User: The target is the hydroxyacylglutathione hydrolase GloC, and the binder is a 70-residue minibinder.

Target sequence: MQVITIPVTPFAQNSRIVICNETNQAVVIDPGGDTDKIITALNDRQLDLKAIWLTHGHSDHVGGADILRKHFNIQIIGPQKDEVFWFENLPMQAQMFGFTPIAPFYPDIWLNHDDVVSVGKLSFVVKHCPGHTPGHIVFYQPQYETVIVGDVIFKGSIGRTDFPKGDSQQLIESIRAHILTLPDNTKILSGHGSDTTVSFEKQTNPFVSGKFG

Starting binder sequence: MKLEILKKLEKHFNKAIEDSPNKELAREMKKLLLRDIREIKDFDDLKESVKGFGGLSPKELVEIILKDEE

Structure prediction before any mutation:
Amino acid sequence: MQVITIPVTPFAQNSRIVICNETNQAVVIDPGGDTDKIITALNDRQLDLKAIWLTHGHSDHVGGADILRKHFNIQIIGPQKDEVFWFENLPMQAQMFGFTPIAPFYPDIWLNHDDVVSVGKLSFVVKHCPGHTPGHIVFYQPQYETVIVGDVIFKGSIGRTDFPKGDSQQLIESIRAHILTLPDNTKILSGHGSDTTVSFEKQTNPFVSGKFG
Amino acid sequence: MKLEILKKLEKHFNKAIEDSPNKELAREMKKLLLRDIREIKDFDDLKESVKGFGGLSPKELVEIILKDEE
């Protein structure tokens, strides 16, 4: 498995290309914008893009997804259905943040806790981790000890919980139940900023480490 | 913080509310975003509001939001 990170939008959101090296099949996770960069990276590597996976419905994570869906004739998969109101309100989100306008669109498939999604020979377990948003999900790959978390947890921080329908206690419970219970060496790939690990956040994260350290 | 920047931001957000099909959600977003901009004090405040904007400085965030207003 290889993961390529392409920061996109003015918010430097970490769009991810996940590649099955054995099959050359790929998915893009949270293509928030700058779709020309994402298309160039896929074409330069001659990758077989199979799907778009979404962690949550904020505009900096989803803003390029409909363009890529149409360009490659593929499906948008995830997040969990409680995100639907964020997708309905994509034009308002884009306008408030000064982004290029985003027309409303919806995923082809909503995901649920413990669903499995695949690319090539790679299988990811979906965990529903609400709190930053109500339908936020993460993608866990146990063989390569990697979890892609969007805005659930960051190095030394957690996702904000004061956007509409956010819930701080719910986010802390989600992280403790579904992220900090993963093997200690599990690499955490966040929607913004640097990579981290389960063990590092268990020991040092000021929002969640007190119950585990 | 400059009062004129806050006036420009409020005008910008009010237009987004008027154009929104869900005005209650848009008003909640406006209230939150204006509070964040008024309350950003220093770099050592690692509250989620700063992290949620990709780590941009308050000046950079204002410039992104208002890029089409100048």
């Amino acid at each position: 498995m290889q993961v390529i990170t392409i920061p996109v939008t003015p918010f430097a959101q970490n769009s991810r290309i996940v590649i099955c090296n054995e099959t050359n099949q790929a998915v893009v996770i949270d293509p928030g914008g700058d779709t020309d960069k994402i298309i160039t990276a896929l074409n330069d590597r001659q990758l077989d893009l199979k799907a778009i996976w979404l962690t949550h419905g904020h505009s900096d994570h989803v803003g390029g997804a409909d363009i890529l869906r149409k360009h490659f004739n593929i499906q948008i998969i995830g997040p969990q259905k409680d995100e639907v109101f964020w997708f309905e309100n994509l034009p308002m989100q884009a306008q408030m943040f000064g982004f290029t306008p985003i027309a409303p669109f919806y995923p082809d498939i909503w995901l649920n806790h413990d669903d499995v999604v695949s690319v090539g020979k790679l299988s990811f377990v979906v965990k529903h981790c609400p709190g930053h948003t109500p339908g936020h999900i993460v993608f866990y790959q146990p063989q390569y000890e990697t979890v892609i978390v969007g805005d659930v947890i960051f190095k030394g921080s957690i996702g904000r919980t004061d956007f509409p329908k956010g819930d701080s206690q719910q986010l802390i419970e989600s992280i403790r139940a579904h992220i900090l219970t993963l093997p200690d060496n599990t690499k955490i790939l966040s929607g913004h900023g640097s990579d981290t690990t389960v063990s590092f956040e268990k020991q040092t994260n000021p929002f969640v480490s007190g119950k585990f350290g | 913080m400059k009062l004129e920047i806050l006036k420009k931001l409020e005008k910008h957000f009010n237009k987004a509310i008027e154009d929104s099909p869900n005005k209650e959600l848009a008003r909640e977003m406006k209230k939150l975003l204006l509070r964040d901009i008024r309350e950003i004090k220093d770099f050592d405040d690692l509250k989620e509001s700063v992290k949620g904007f990709g780590g941009l400085s308050p000046k950079e965030l204002v410039e992104i939001i208002l890029k089409d207003e100048e």

Every structure and binding effect discussed here is computed from models, not measured in a laboratory. The first mutant of the starting design carries H12I and F13A on helix 1, R35N on helix 2 and I65F on helix 3. How does it do?

Reply: Predicted binding is reduced, so the starting design stays the current lead. The binder's His12 side chain H-bonds to the backbone of the target's Gln95 and Met96, and Phe13 packs against Met96. Ile12 and Ala13 leave only faint contact there. Asn35 also loses the salt bridge Arg35 makes with the target's Asp162, while Phe65 adds Met96 to the old contact with Phe97. A likely reason is that Ile12 cannot H-bond through its side chain, though the four swaps are not separated.

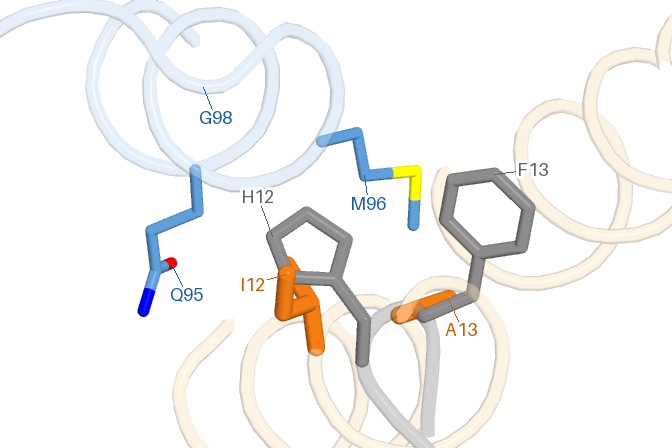
H12I and F13A near the target's Gln95, Met96 and Gly98, with the old side chains gray, the new ones orange and the target's residues blue. In every panel, a dashed line is a polar contact in that particular model; the text follows the consensus of the predictions, so the two can differ.

User: Next, F13M, L25E, G54A and L61F go together into the current lead. Leu25 is on helix 2 and Gly54 in the loop before helix 3.

Reply: This mutant underperforms in silico by a wide margin, and none of its swaps is kept. Leu25 nestles among the target's Phe85, Trp86, Asn89, Met92 and Pro164; Glu25 keeps only Phe85 and Pro164. Met13 still touches Met96, and both Ala54 and Phe61 gain contact with Phe11. Placing a negative charge in a largely nonpolar pocket probably hurts, but the bundle doesn't prove that Glu25 is to blame.

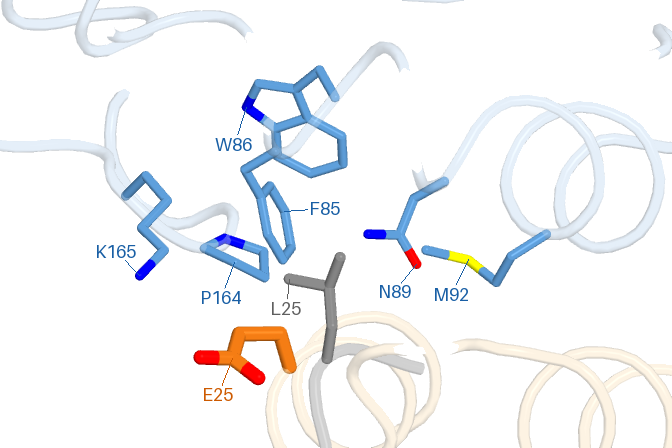
L25E beside the target's Phe85, Trp86, Asn89, Met92, Pro164 and Lys165.

User: What about E28Y, L33I and D36N on helix 2, with E48N in a loop?

Reply: Predicted binding is essentially unchanged, and the current lead stays in place. Tyr28 keeps the contact with the target's Pro164, adds Phe163 and H-bonds to the backbone of Asp162. Against that, Ile33 gives up Met96 while holding Phe97, and Asn36 has an H-bond to Arg160 where Asp36 had a salt bridge. Residue 48 has no steady contact either way. The gains and losses may simply offset each other.

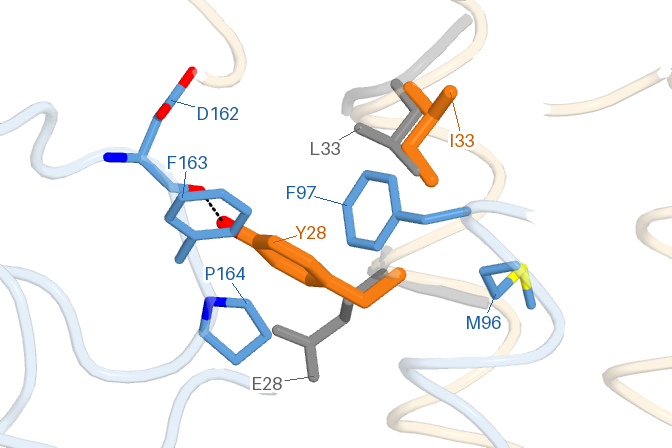
E28Y and L33I near the target's Met96, Phe97, Asp162, Phe163 and Pro164.

User: Now N22K, L32R, R35K and E48I. Leu32 lies on helix 2 against the target's Asp162 and Phe163.

Reply: Predicted binding is strongly reduced, so the lead doesn't change. The model settles on no reliable placement for this mutant, which means its new contacts can't be read. Arg32 would put a charge where a nonpolar side chain had met Phe163, a plausible source of trouble, but the other three swaps can't be ruled out.

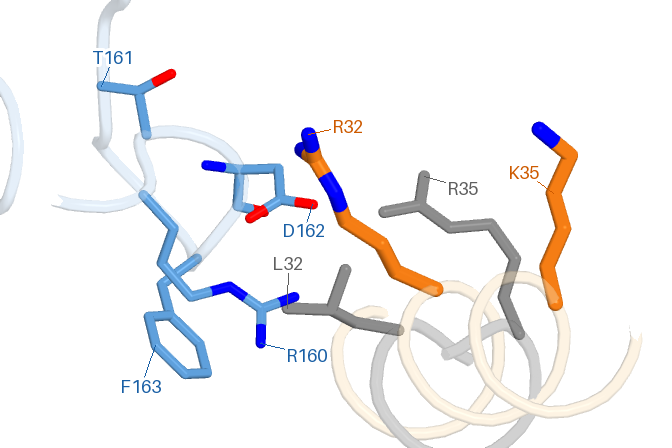
L32R and R35K, laid onto the earlier design's pose, near the target's Arg160, Thr161, Asp162 and Phe163.

User: Suppose position 32 takes an aromatic instead: L32F, together with G54M and K67Y.

Reply: That mutant falls far behind the current lead in silico and is set aside. Phe32 actually gains contact, holding the target's Asp162 and Phe163 and adding Pro164. Met54 picks up Phe11 and Asp60. The visible loss is at helix 3, where Lys67's H-bond to the backbone of Gly98 disappears with Tyr67. That loss alone hardly accounts for so large a drop, and the contacts don't explain the rest.

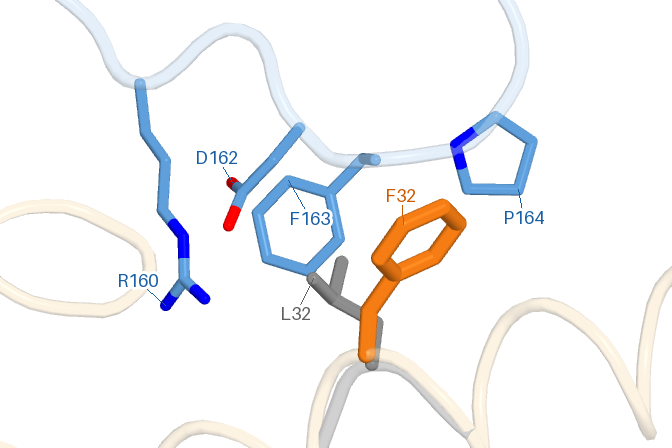
L32F beside the target's Arg160, Asp162, Phe163 and Pro164.

User: The next mutant combines N22D, L56P, I64S and E70Q. Leu56 touches the target's Phe11, and Ile64 touches Pro10.

Reply: It outperforms the current lead in silico, so all four swaps carry forward. Pro56 keeps Phe11 and adds Phe97. Ser64 still rests on Pro10 and now H-bonds to the backbone of Phe97, something Ile64's side chain could not do. Phe53 also gains contact with Ser157 and a backbone-to-backbone H-bond with Arg160. Asp22 touches Asn89 only faintly, as Asn22 did, and residue 70 has no steady contact. The new H-bond at Ser64 may help, though the swaps were not tested apart.

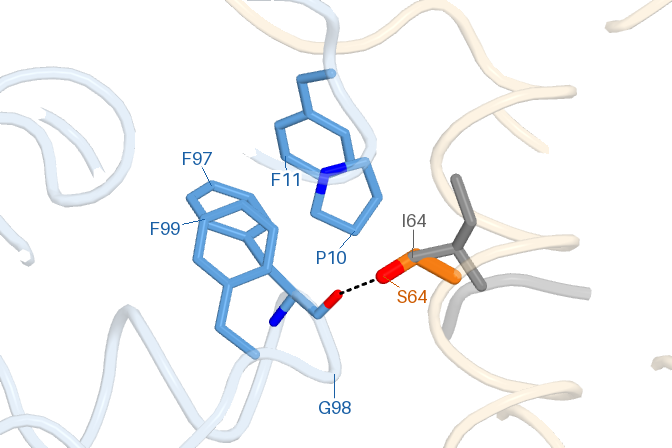
I64S near the target's Pro10, Phe11, Phe97, Gly98 and Phe99.

User: On this new lead, how do F13E, M29L, K51R and P56Y fare together?

Reply: Predicted binding is reduced, and the current lead holds. Glu13 still lies against the target's Met96, but it brings a charge to a nonpolar neighbor. Leu29 keeps Met92, Met96, Phe97 and Phe163 yet loses Trp86 and Pro164. The other two swaps gain contacts: Arg51 H-bonds to the backbone of Phe11, and Tyr56 reaches Phe163 and H-bonds to Arg160. The losses on helices 1 and 2 possibly outweigh those gains.

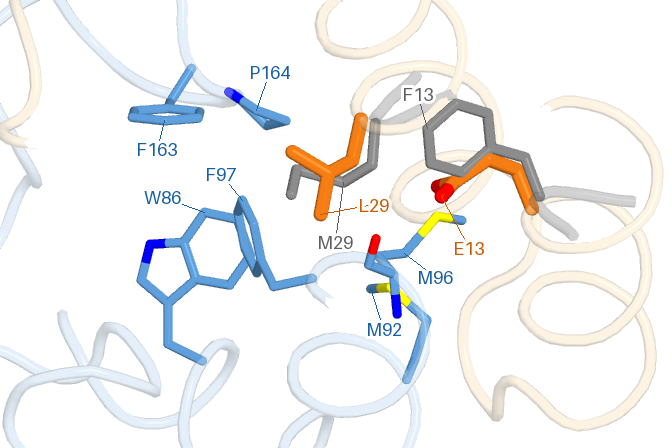
M29L and F13E near the target's Trp86, Met92, Met96, Phe97, Phe163 and Pro164.

User: And L32M, R35K and E60L?

Reply: No real change in predicted binding, so nothing is carried forward. Met32 covers the same Asp162 and Phe163 as Leu32, and Leu60 stays on the target's Phe11 as Glu60 did. Lys35 loses the salt bridge to Asp162, even though it keeps the positive charge. Since the total barely moves, that salt bridge may contribute little here, unless another swap compensates.

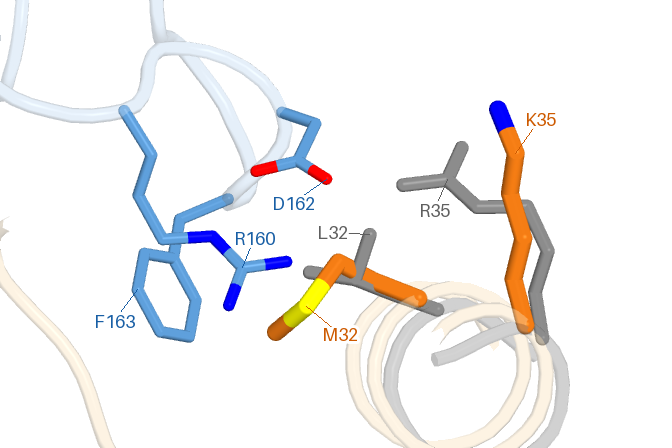
L32M and R35K near the target's Arg160, Asp162 and Phe163.

User: Then F13K, K51L and F53D, the last in the loop beside the target's Ser157 and Arg160.

Reply: Predicted binding drops sharply, leaving the lead as it was. Asp53 loses both Phe53's packing on Ser157 and its backbone H-bond with Arg160, keeping only faint contact with Phe154, Ser157 and Ile158. Lys13 still touches Met96 and H-bonds to its backbone, while Asp19 loses its H-bond to Gln95. The small, charged Asp53 probably replaces Phe53 poorly, but Lys13 may share the cost.

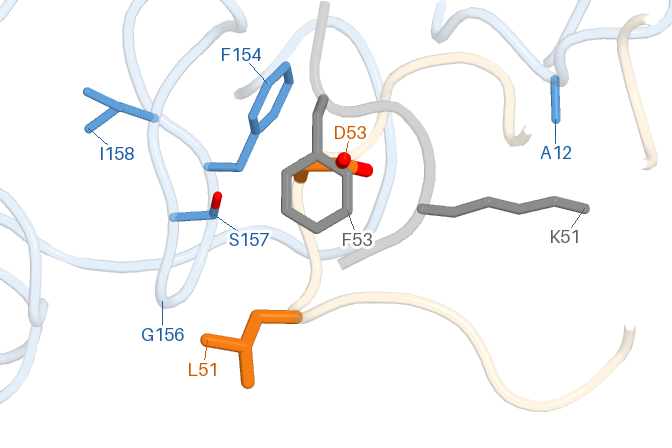
F53D and K51L near the target's Ala12, Phe154, Gly156, Ser157 and Ile158.

User: What becomes of the current lead with S20R, L32W, L33E and S64L?

Reply: It loses heavily in predicted binding, and the swaps are dropped. Again the model gives no dependable pose, so the mutant's contacts remain unknown. In the lead, Leu33 sits on the target's Met96 and Phe97, and Ser64 H-bonds to the backbone of Phe97. Glu33 would set a charge against those nonpolar side chains, which is one likely problem among several.

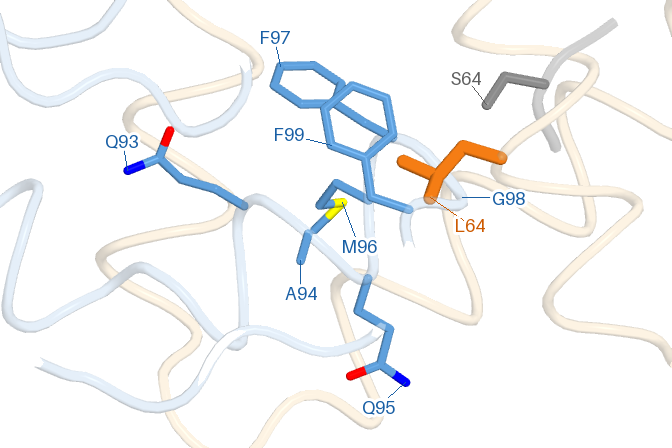
S64L, laid onto the earlier design's pose, near the target's Gln93, Ala94, Gln95, Met96, Phe97, Gly98 and Phe99.

User: Position 53 comes up again, this time as F53L, with D22E and K30F.

Reply: This one underperforms in silico, so Phe53 remains. Leu53 keeps the backbone H-bond with the target's Arg160 but no longer packs on Ser157. Glu22 H-bonds to Asn89 while sitting close to the like-charged Glu88, and Phe30 touches Met96 as faintly as Lys30 did. Repulsion between Glu22 and Glu88 could contribute, as could the lost packing at 53.

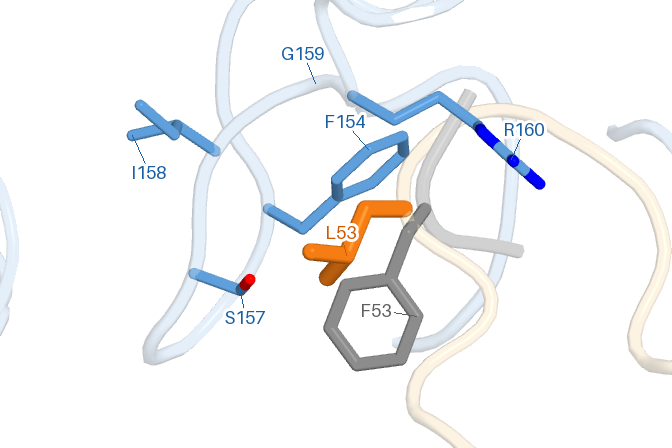
F53L near the target's Phe154, Ser157, Ile158, Gly159 and Arg160.

User: Now L32I, F53R and E60Q.

Reply: Predicted binding is improved, and this mutant becomes the current lead with all three swaps. Ile32 holds the same Asp162 and Phe163, and Gln60 stays on the target's Phe11. Arg53 packs along Arg160 despite the matching charge, giving up Ser157 and the backbone H-bond. Elsewhere Leu33 reaches Phe163 and Leu61 reaches Phe11. Those added nonpolar contacts may help, but the contacts don't show why Arg53 would be favorable.

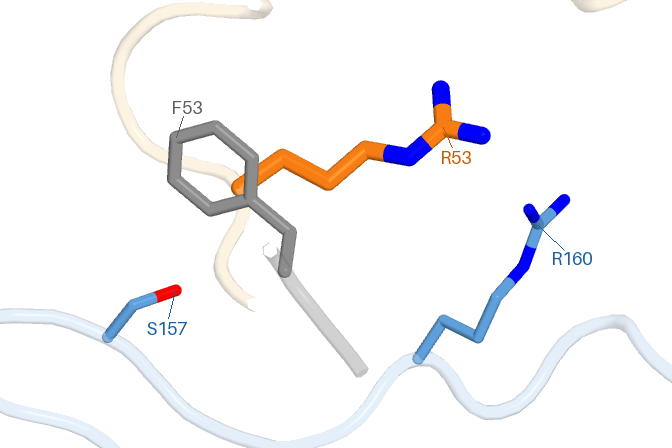
F53R near the target's Ser157 and Arg160, with the old binder laid onto the new pose.

User: How does the lead respond to L33F, G52T, R53A and Q60R?

Reply: With a reduction in predicted binding, so Arg53 and its companions stay. Phe33 covers the same Met96, Phe97 and Phe163 as Leu33. Ala53 packs on the target's Phe154 and regains the backbone H-bond with Arg160, and Arg60 adds an H-bond to the backbone of Pro10. Meanwhile Met29 loses Phe97, Pro56 loses His192 and Leu61 loses Phe11. This spread of lost packing is a possible cause, not one that can be pinned on a single swap.

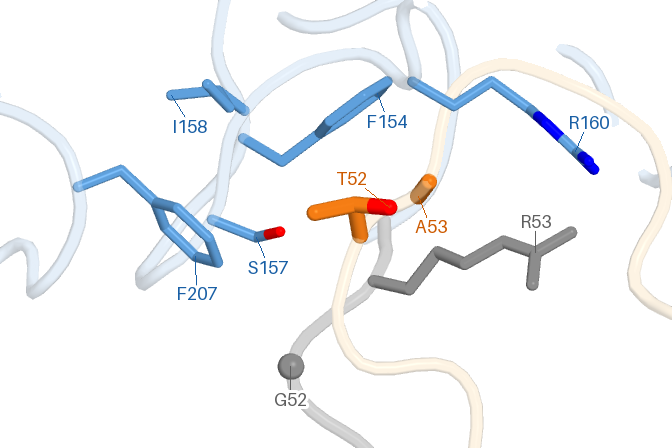
R53A and G52T near the target's Phe154, Ser157, Ile158, Arg160 and Phe207, with the old binder laid onto the new pose.

User: What about A16G on helix 1, K30L on helix 2 and L61Y on helix 3?

Reply: A large drop in predicted binding; the current lead stands. Gly16 has only faint contact with the target's Gln95 and Met96, where Ala16 packs. Tyr61 keeps Phe11 and Phe97 and even H-bonds to Arg160, while residue 30 changes little. His12 loses its side-chain H-bond to the backbone of Met96, and Asp19 loses Gln95. Glycine lacks a side chain and tends to loosen helices, so Gly16 is a reasonable suspect, though not an isolated one.

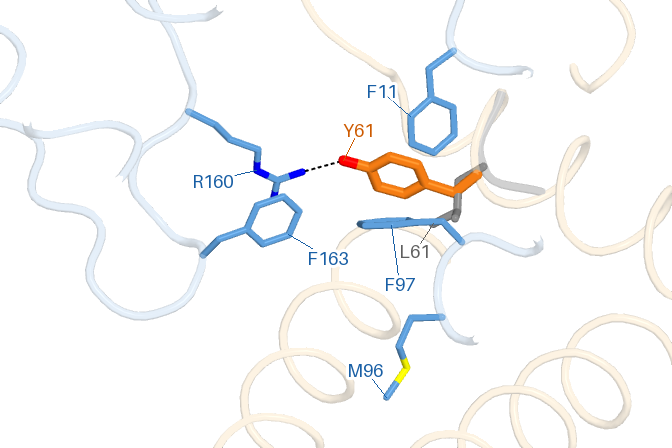
L61Y near the target's Phe11, Met96, Phe97, Arg160 and Phe163.

User: And H12F, K15N and L25W?

Reply: Predicted binding is reduced, and the lead is kept. Trp25 touches more of the target than Leu25, adding Trp86, Gln93 and Met96. But Phe12 packs on Met96 without His12's H-bonds to the backbone of Gln95 and Met96, and Asp19 loses its H-bond to Gln95. Lost polar contacts on helix 1 may outweigh Trp25's broader packing.

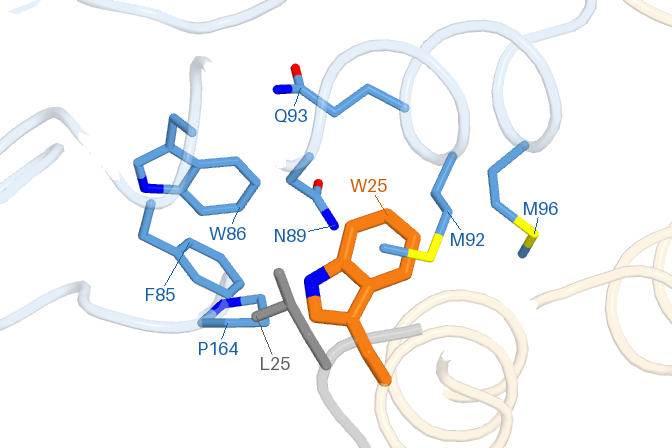
L25W near the target's Phe85, Trp86, Asn89, Met92, Gln93, Met96 and Pro164.

User: Which design ends up as the overall best, and what does this target want from a binder?

Reply: The best is the mutant that brought in L32I, F53R and E60Q on top of N22D, L56P, I64S and E70Q. Its predicted binding is far better than the starting design's.

Final binder sequence: MKLEILKKLEKHFNKAIEDSPDKELAREMKKILLRDIREIKDFDDLKESVKGRGGPSPKQLVESILKDEQ

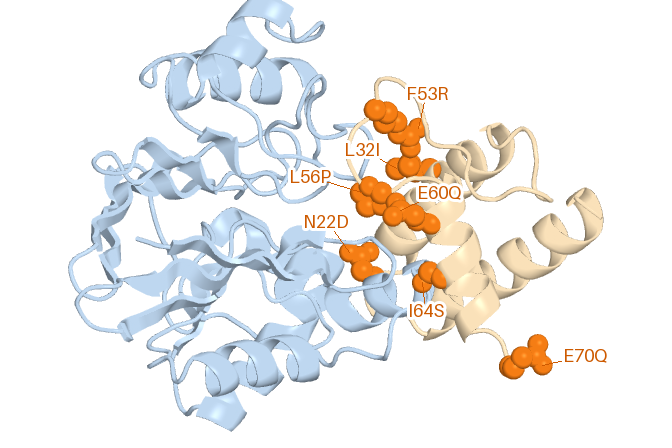
The whole final complex, with the target pale blue, the binder pale orange and the side chains that differ from the start shown as orange spheres.

The predictions favor a nonpolar core on helix 2. Leu25, Met29, Ile32 and Leu33 cover the target's Phe85, Met92, Phe97, Phe163 and Pro164. Position 32 suits a mid-sized aliphatic: Leu, Met and Ile all do well, while Arg, Phe and Trp appear only in mutants that lose heavily. Charge at 25 or 33 is best avoided, and larger aromatics there bring no predicted gain.

On helix 1, the predictions favor keeping His12, for its side-chain H-bonds to the target's backbone, and Phe13 on Met96. Every mutant that changes either one loses, always alongside other swaps. Ala16 also looks worth keeping.

Toward helix 3, Pro56, Gln60 and Leu61 meet Phe11, and Ser64 pairs a small size with an H-bond to the backbone of Phe97. Arg53 is the favored choice in its loop, for reasons the contacts leave open; Asp, Leu and Ala there all come in losing mutants. The salt bridges of Arg35 and Asp36 seem more negotiable, since mutants lacking one or the other can hold level. Above all, more contacts don't guarantee better predicted binding, and because swaps were always combined, each of these preferences is a lead to test singly.